Nanobody variants against a regulator of ribonuclease activity B domain-containing protein

The target is a regulator of ribonuclease activity B domain-containing protein from Xanthomonadaceae, possibly a single domain of it: MNSLEDIRALFADLREQTDWNVDGPLTWGYYFTDTSRERLKPLADHLAANGYRFVELYATEDNKRYFLHMERIERLRPETLFNRNQQMEALAAEFGVETFDGIDVEGPPG

Starting nanobody, numbered sequentially along the chain: QVKLEESGGGLVQAGRSLRLSCAASEHSFNLYNMGWFRQAPGKERESVAVIDYRSGSTSYADSVKGRFTISRDNAKKTLYLQMNSLKPEDTAVYYCAAKSIFRKNEESWGQGTQVTVSS

Modelled complex:
């Protein structure tokens, strides 16, 4: 899991390198990974019922690993994102999903 | 997942230059450590040049130091490899790759672009 310092640096990098209102709503992506597609599906359904949008469930080229990509448009601060990552890691464990793989971010939808 | 597309490869005479480009599809391009890798026939894929997303620090394979330069343009979401003083041993398929420090397991690779250096 990324440290709060890493997440603070992310926000600083976004302010410097984009024209986004970084303090406003952005499109935050959350990724989970497992060797079992079937373990990821209940987690995807849970997140979709709780305000996240399903983006994709895809496999590695060798079909040995799957990634679930969920997203949500929201305003976050470094501290709230750090807490969100802890919550996502706990949620993965609750559903028996191997790993909360991490995050990405895009600007507000057009 | 970031999508990567290489271009700029081709047939070139030894001693000449080529510039490779790697276009990325995602605004989150700024979050990726990126690099160029190459694979010659019958050989393992090897790292050629890498650039750290945060510091901008670069690192090169010994075989290309002083001849190749990696750079990136975050506004255009493009990674570059300037290849000068090309040698026949530089002949390979060149791949762009990206890995976010905010992801544990995902790596993204382009499909590759062929560089052939004739003597």
């Amino acid at each position: 899991m990324n440290s709060l310092e890493d997440i603070r640096a992310l926000f600083a990098d976004l302010r410097e390198q984009t024209d986004w209102n970084v303090d406003g709503p952005l499109t935050w992506g959350y990724y989970f990974t497992d060797t079992s597609r079937e373990r990821l599906k209940p987690l995807a359904d849970h997140l979709a019922a709780n305000g996240y949008r399903f983006v994709e469930l895809y496999a590695t080229e060798d079909n040995k690993r799957y990634f679930l990509h969920m997203e949500r448009i929201e305003r976050l601060r470094p501290e709230t994102l750090f807490n969100r990552n802890q919550q996502m890691e706990a949620l993965a464990a609750e559903f028996g999903v191997e790993t909360f793989d991490g995050i990405d971010v895009e600007g507000p939808p057009g | 997942q970031v999508k990567l597309e290489e271009s700029g490869g081709g047939l070139v005479q030894a001693g000449r230059s080529l510039r490779l480009s790697c276009a990325a599809s995602e605004h989150s391009f700024n979050l990726y450590n990126m690099g160029w890798f190459r694979q010659a026939p019958g050989k393992e894929r090897e790292s050629v040049a890498v650039i750290d997303y945060r510091s901008g620090s670069t690192s090169y394979a010994d075989s290309v130091k002083g001849r190749f330069t990696i750079s990136r343009d975050n506004a255009k979401k493009t990674l570059y490899l300037q290849m000068n003083s090309l040698k026949p041993e530089d002949t390979a398929v060149y791949y762009c790759a990206a890995k976010s420090i905010f992801r544990k397991n995902e790596e993204s690779w382009g499909q590759g672009t062929q560089v052939t250096v004739s003597s």

Every structure and every effect on binding described here comes from computation, not from experiment.

Here Ser28Leu + Asn105Lys is predicted to raise binding, and the variant becomes the running best. In CDR1, position 28 trades a backbone hydrogen bond to target Glu106 for packing against Leu10, Asp13 and Leu14 on a target helix. In CDR3, Lys105 keeps the asparagine's packing on target Phe67 and backbone hydrogen bond to Asp101, loses its side-chain hydrogen bond, and reaches target Thr33 and Arg65 despite the latter's like charge. The added packing may help, but the pose also shifts, and neither change can be credited alone.

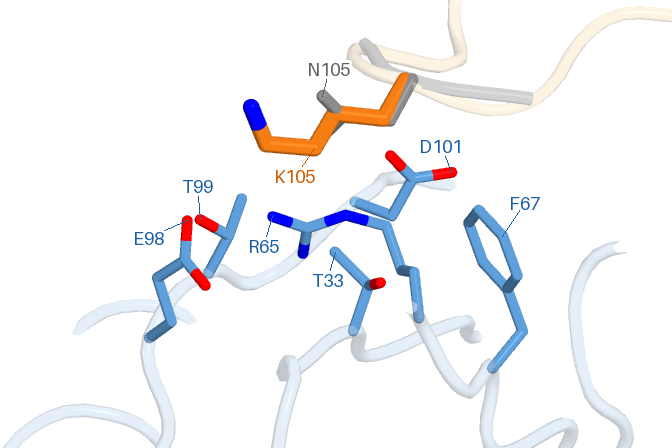
Asn105Lys near target Thr33, Arg65, Phe67 and Asp101, with the old side chain in gray, the new one in orange and target residues in blue. Only one of the repeated predictions is pictured each time, with dashes for its possible hydrogen bonds; some don't hold up in repeat predictions, and the text doesn't count them.

With Tyr53Arg + Phe102Ser, predicted affinity is sharply down, and the running best stands. The variant cannot be placed reliably on the target. Tyr53 in CDR2 had been hydrogen bonded to target Asp6. Phe102 in CDR3 had packed against target Asn2, Asp6, Ile7, Leu10 and Ile103 while pairing its backbone with that of Ile103. Serine is too small and polar to fill this largely hydrophobic site, which is the likelier cause.

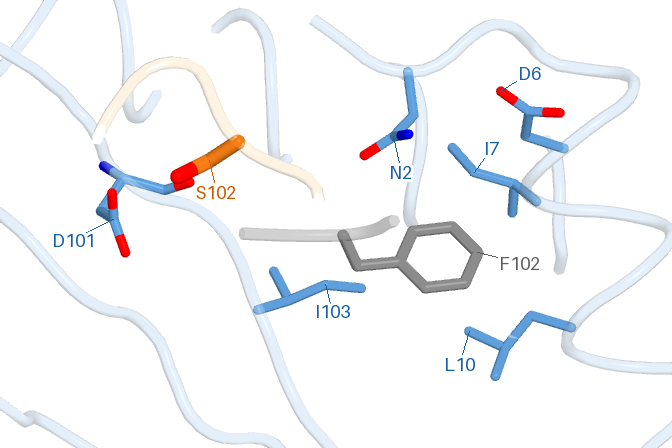
Phe102Ser laid onto the earlier pose, with target Asn2, Asp6, Ile7, Leu10 and Ile103.

Leu28Ile + Leu31His + Ile101Val is a predicted loss for binding and is dropped. Ile28 does not keep the leucine's hold on the target helix. His31 in CDR1 still meets target Leu10 and Asp13 but leaves Ala9, and the shorter Val101 in CDR3 keeps the backbone hydrogen bond to target Asn2 without reaching Asp6. Thinner packing along the helix plausibly accounts for the combined effect.

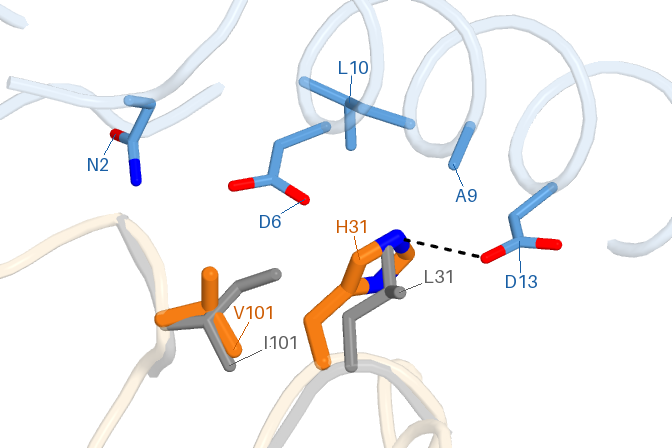
Leu31His and Ile101Val with target Asn2, Asp6, Ala9, Leu10 and Asp13.

Here Asn30Phe + Lys105Ser keeps modelled binding steady, and the running best is unchanged. In CDR1, Phe30 replaces a hydrogen bond to target Asp13 with packing on Asp13, Leu14, Gln17 and Thr18. Ser105 lets go of target Thr33 and Arg65, which removes the like-charge pairing, and adds a hydrogen bond to Asp101. Gains and losses may cancel, or both positions may simply be tolerant.

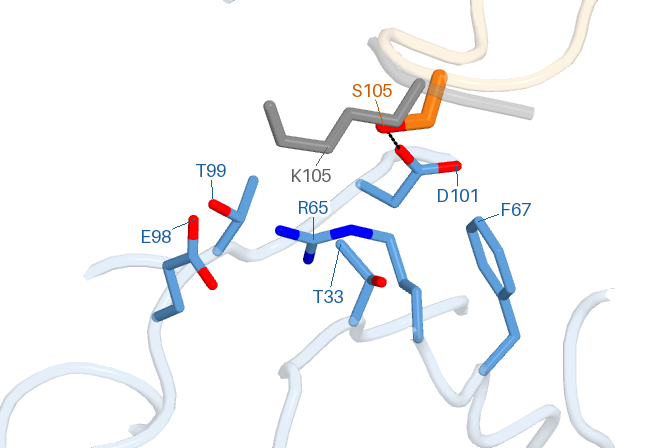
Lys105Ser with target Thr33, Arg65, Phe67 and Asp101.

For Arg54Asp + Arg103Ser, predicted affinity falls steeply, and the variant is set aside. No dependable binding pose emerges. Arg54 in CDR2 had formed a salt bridge with target Asp6, while Arg103 in CDR3 had formed one with Asp101 and packed on Tyr31 and Gly102 in the target's strands. Serine supplies neither the charge nor the reach for that acidic, aromatic patch, a plausible cause that this pair of changes cannot isolate.

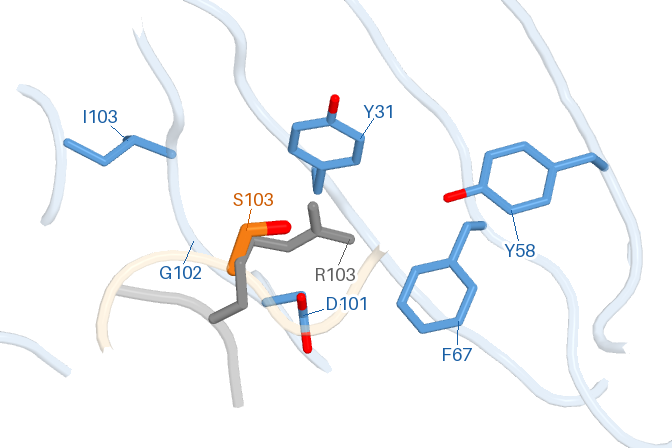
Arg103Ser with target Tyr31, Asp101 and Gly102.

Glu26Lys + Arg54Ile is a predicted gain for binding and becomes the running best. Glu26 in CDR1 had no lasting contact, whereas Lys26 forms a salt bridge with target Asp104, hydrogen bonds to target Tyr31 and packs on target Glu106. A positive charge seems well matched to this acidic strand. Ile54 gives up the salt bridge to target Asp6 and gains no contact, so that bridge appears dispensable, which points toward Arg103Ser as the cause of the preceding loss.

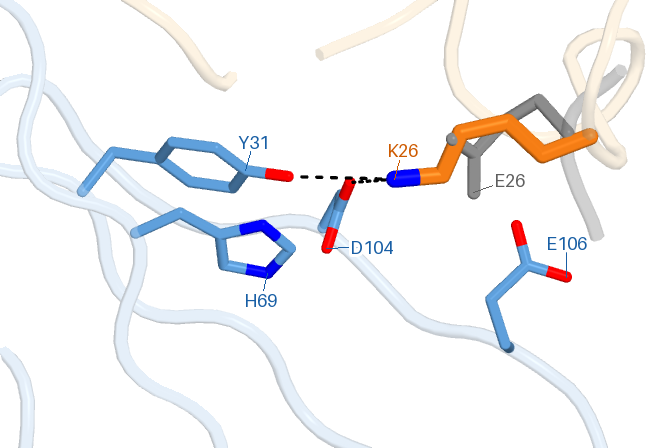
Glu26Lys with target Tyr31, Asp104 and Glu106, the old binder laid onto the new pose.

Here Leu28Ser + Glu106Tyr is predicted to lower binding greatly, and it is not kept. Leu28 has no regular contact in the current running best, and serine makes none either. The binder's Glu106, in CDR3, had hydrogen bonded to target Tyr58 and packed on Tyr58 and Phe67, though it sat near the like-charged Asp101. Tyr106 holds none of these contacts. The pose shifts, and Lys26 loses its bonds to target Tyr31 and Asp104, so the damage seems to extend across the interface.

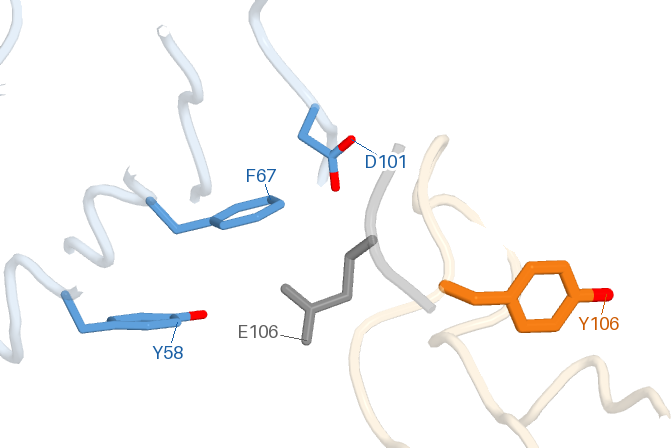
Glu106Tyr with target Tyr58, Phe67 and Asp101.

With Asn30Ser + Glu106Tyr, computed affinity is far down, leaving the running best in place. Ser30 hydrogen bonds to target Gln17, where the asparagine had packed on Asp13, Leu14 and Gln17. Tyr106 again fails to settle on the target, the pose moves, and Lys26 loses the same bonds. The shared change suggests that Glu106Tyr is poorly accommodated in this particular sequence.

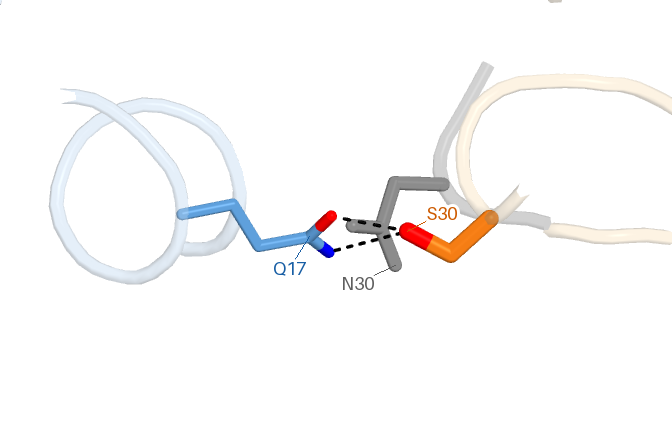
Asn30Ser with target Gln17, the old binder laid onto the new pose.

Leu28Ser + Asn30Ser is a predicted loss for binding and is not carried forward. Ser28 only grazes target Val105, and Ser30 hydrogen bonds to target Asp13 and packs on Gln17 but no longer reaches Leu14. The binder's Lys26 and Glu106 lose their hydrogen bonds to target Tyr31 and Tyr58, respectively. Shrinking both side chains may loosen CDR1. The loss is milder than in the variants containing Glu106Tyr.

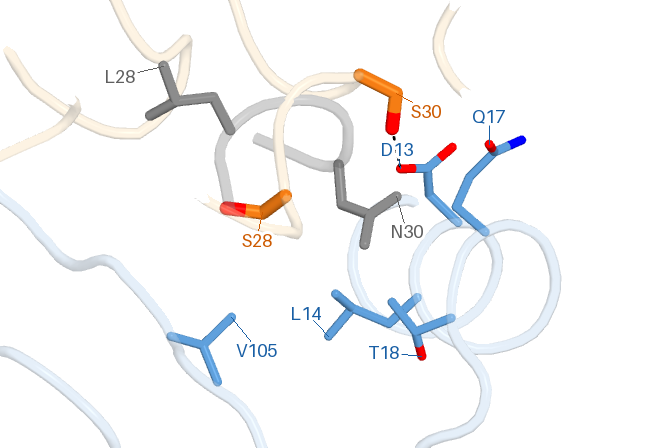
Leu28Ser and Asn30Ser with target Asp13, Leu14, Gln17 and Val105.

Here Lys26Glu + Tyr32Lys + Lys105Tyr lowers predicted binding, and the running best holds. Glu26 puts a negative charge beside target Asp104 in place of the lysine's salt bridge and other contacts. In CDR1, Tyr32 had only brushed target Asp104, and Lys32 makes no stable contact. Tyr105 keeps the lysine's packing, adds target Thr99 and hydrogen bonds to Glu98. The charge reversal at position 26 is the likeliest cause, consistent with the earlier gain when lysine arrived there.

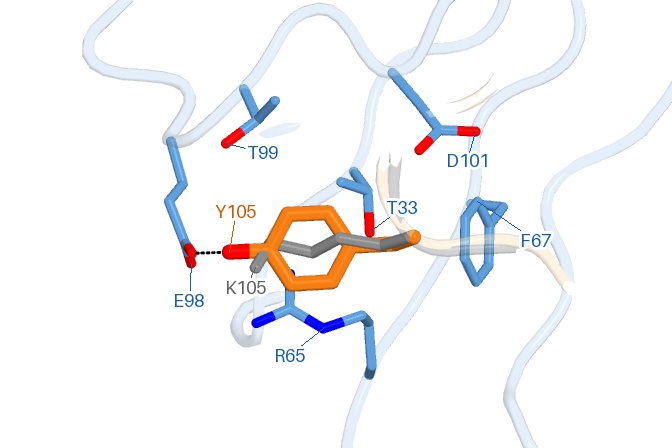
Lys105Tyr with target Thr33, Arg65, Phe67, Glu98, Thr99 and Asp101.

For Leu28Ser + Tyr53Ala, predicted affinity is flat, and neither change is adopted. Ser28 finds a hydrogen bond to target Asp13, and Ala53 gives up only a marginal contact with the same residue. Lys26 loses its hydrogen bond to target Tyr31 but gains a salt bridge with target Glu106. Neither large side chain appears to contribute much in this background.

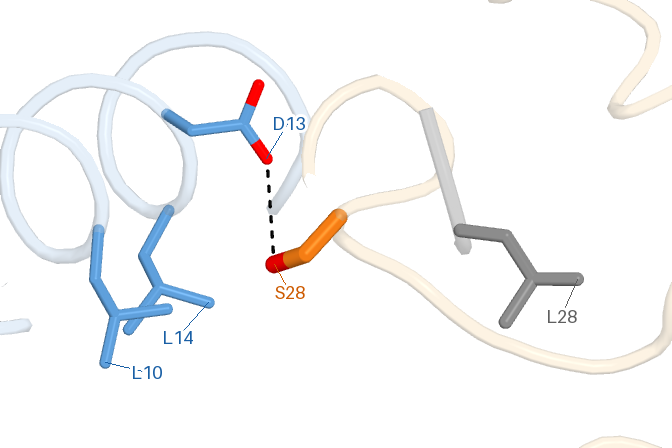
Leu28Ser with target Leu10, Asp13 and Leu14, the old binder laid onto the new pose.

Leu28Ser + Glu106Tyr + Glu107Ile is a predicted gain for binding, and all three changes enter the running best. Ser28 hydrogen bonds to target Asp13 and packs on Gln17. Tyr106 now rests against target Tyr58 and Phe67, without the glutamate's hydrogen bond but also without its like charge near Asp101. Since Leu28Ser + Glu106Tyr alone fared much worse, Glu107Ile makes the difference here. Its own contacts do not explain this, as neither residue at this CDR3 position keeps a contact with the target. Isoleucine may help shape the loop, or removing another negative charge may suit the acidic surface.

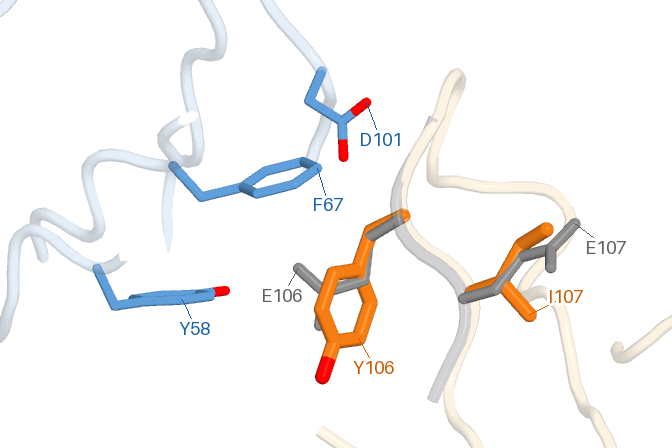
Glu106Tyr and Glu107Ile with target Tyr58, Phe67 and Asp101.

Here Asn30Ser + Tyr53Ala + Ile54Glu is predicted to keep binding steady, and the running best stays. Ser30 preserves the asparagine's hydrogen bond to target Asp13, and Ala53 loses only a faint touch on target Ala9. Glu54 brings a like charge near target Asp6 with no evident net penalty, perhaps because CDR2 lies at the edge of the interface.

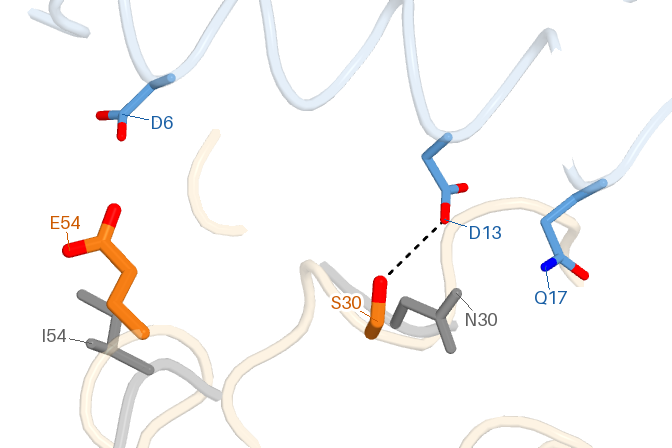
Asn30Ser and Ile54Glu with target Asp6, Asp13 and Gln17.

With Lys26Leu + Phe102Tyr, modelled affinity drops sharply, and the variant is discarded. The prediction settles on no reliable pose. Leucine cannot reproduce the salt bridges of Lys26 with target Asp104 and Glu106, or its hydrogen bond to the Val105 backbone. Tyrosine adds a hydroxyl to the ring that had fitted among target Ile7, Leu10 and Ile103, where there may be no room or partner for it. Either change could be responsible.

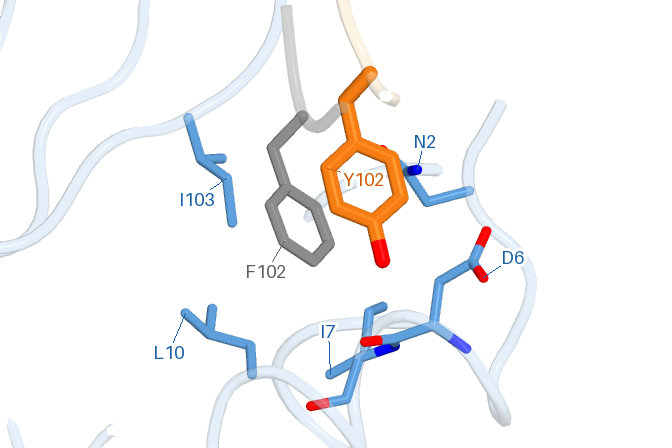
Phe102Tyr laid onto the earlier pose, with target Asn2, Asp6, Ile7, Leu10 and Ile103.

Asn30Ser + Tyr53Ala is binding-neutral in the prediction and is not taken up. Ser30 again keeps the hydrogen bond to target Asp13, although the binder's Ser28 and Leu31 lose their contacts with that residue, and Ala53 stays clear of the target. The same outcome with and without Ile54Glu indicates that this change has little effect of its own.

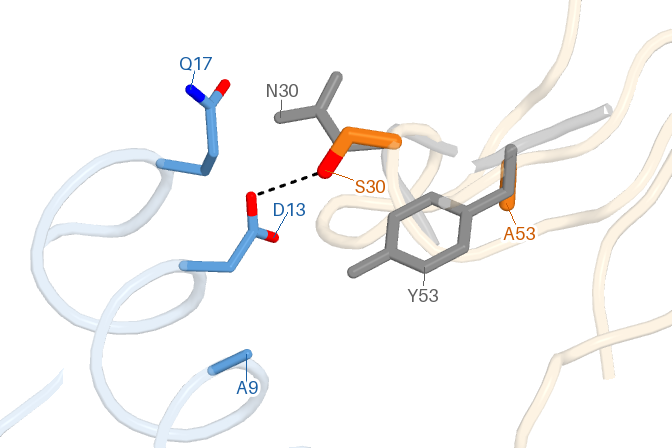
Asn30Ser and Tyr53Ala with target Ala9, Asp13 and Gln17.

Here Arg103His + Lys104Tyr is expected to lower binding substantially, so the running best remains. His103 still packs on target Tyr31, Asp101 and Gly102 and adds Ile103, but the salt bridge to Asp101 is gone. Lys104 in CDR3 had formed a salt bridge with target Glu89, packed on Thr99 and Asp101, and hydrogen bonded to the backbones of Phe100 and Asp101. Tyr104 retains only a glancing contact with target Asp101, and the pose shifts. Packing alone apparently cannot replace these charges and the backbone pairing.

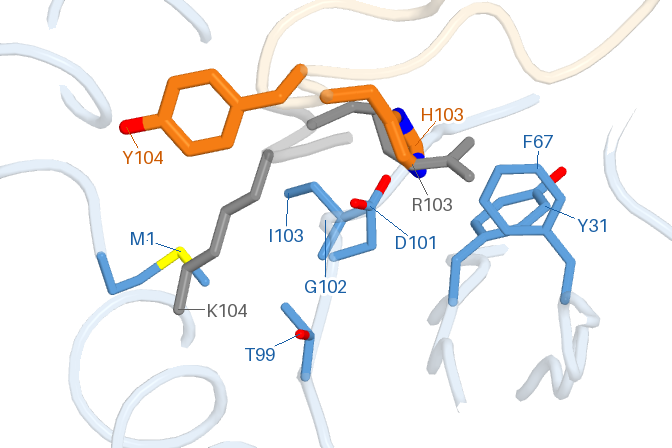
Arg103His and Lys104Tyr with target Tyr31, Thr99, Asp101, Gly102 and Ile103.

For Ile101Gln + Arg103Glu + Tyr106Phe, predicted affinity is heavily down, and the changes are not kept. Gln101 loses the backbone hydrogen bond to target Asn2 and only skims Asn2, Asp6 and Leu10. Glu103 retains some packing but loses the salt bridge to target Asp101 and sits near the like-charged Asp104. Phe106 leaves target Tyr58 and scarcely meets Phe67 as the pose moves. The charge reversal is a likely contributor, since every variant lacking Arg103 fares far worse, although each carries other changes too.

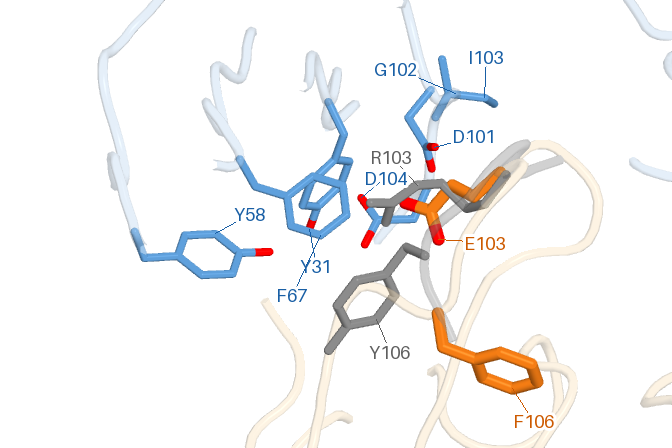
Arg103Glu and Tyr106Phe with target Tyr31, Tyr58, Phe67, Asp101 and Asp104.

The best design overall carries Glu26Lys + Arg54Ile + Asn105Lys + Glu106Tyr + Glu107Ile, with position 28 back at its original serine. It has a confidently modelled interface and is predicted to bind far better than the starting nanobody.

Final sequence: QVKLEESGGGLVQAGRSLRLSCAASKHSFNLYNMGWFRQAPGKERESVAVIDYISGSTSYADSVKGRFTISRDNAKKTLYLQMNSLKPEDTAVYYCAAKSIFRKKYISWGQGTQVTVSS

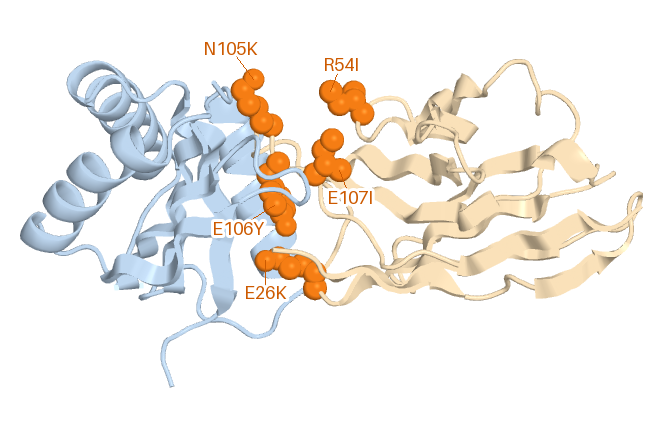
The final complex, with the target in pale blue, the binder in pale orange and the side chains that differ from the start as orange spheres.

The predictions favor a binder whose CDR3 combines a hydrophobic anchor with positive charge. Phe102 fills the site formed by target Ile7, Leu10 and Ile103, Arg103 pairs with target Asp101, and Lys104 reaches target Glu89 while its backbone pairs with the target strand. In CDR1, lysine is favored at position 26, facing target Asp104 and Glu106. These preferences are inferred from variants with several changes each. Tyr106 suits target Tyr58 and Phe67, but is favored only when accompanied by Ile107.

Along the target helix, the predictions support keeping the binder's Leu31 and Ile101, with small polar residues at positions 28 and 30 able to hydrogen bond to target Asp13. Binder positions 53 and 54 appear permissive, and position 105 keeps its backbone hydrogen bond to target Asp101 with every side chain tried. The predictions disfavor serine or tyrosine at position 102, loss of positive charge at 26, 103 or 104, and acidic side chains at 26 or 103, where they face the target's own acidic strand.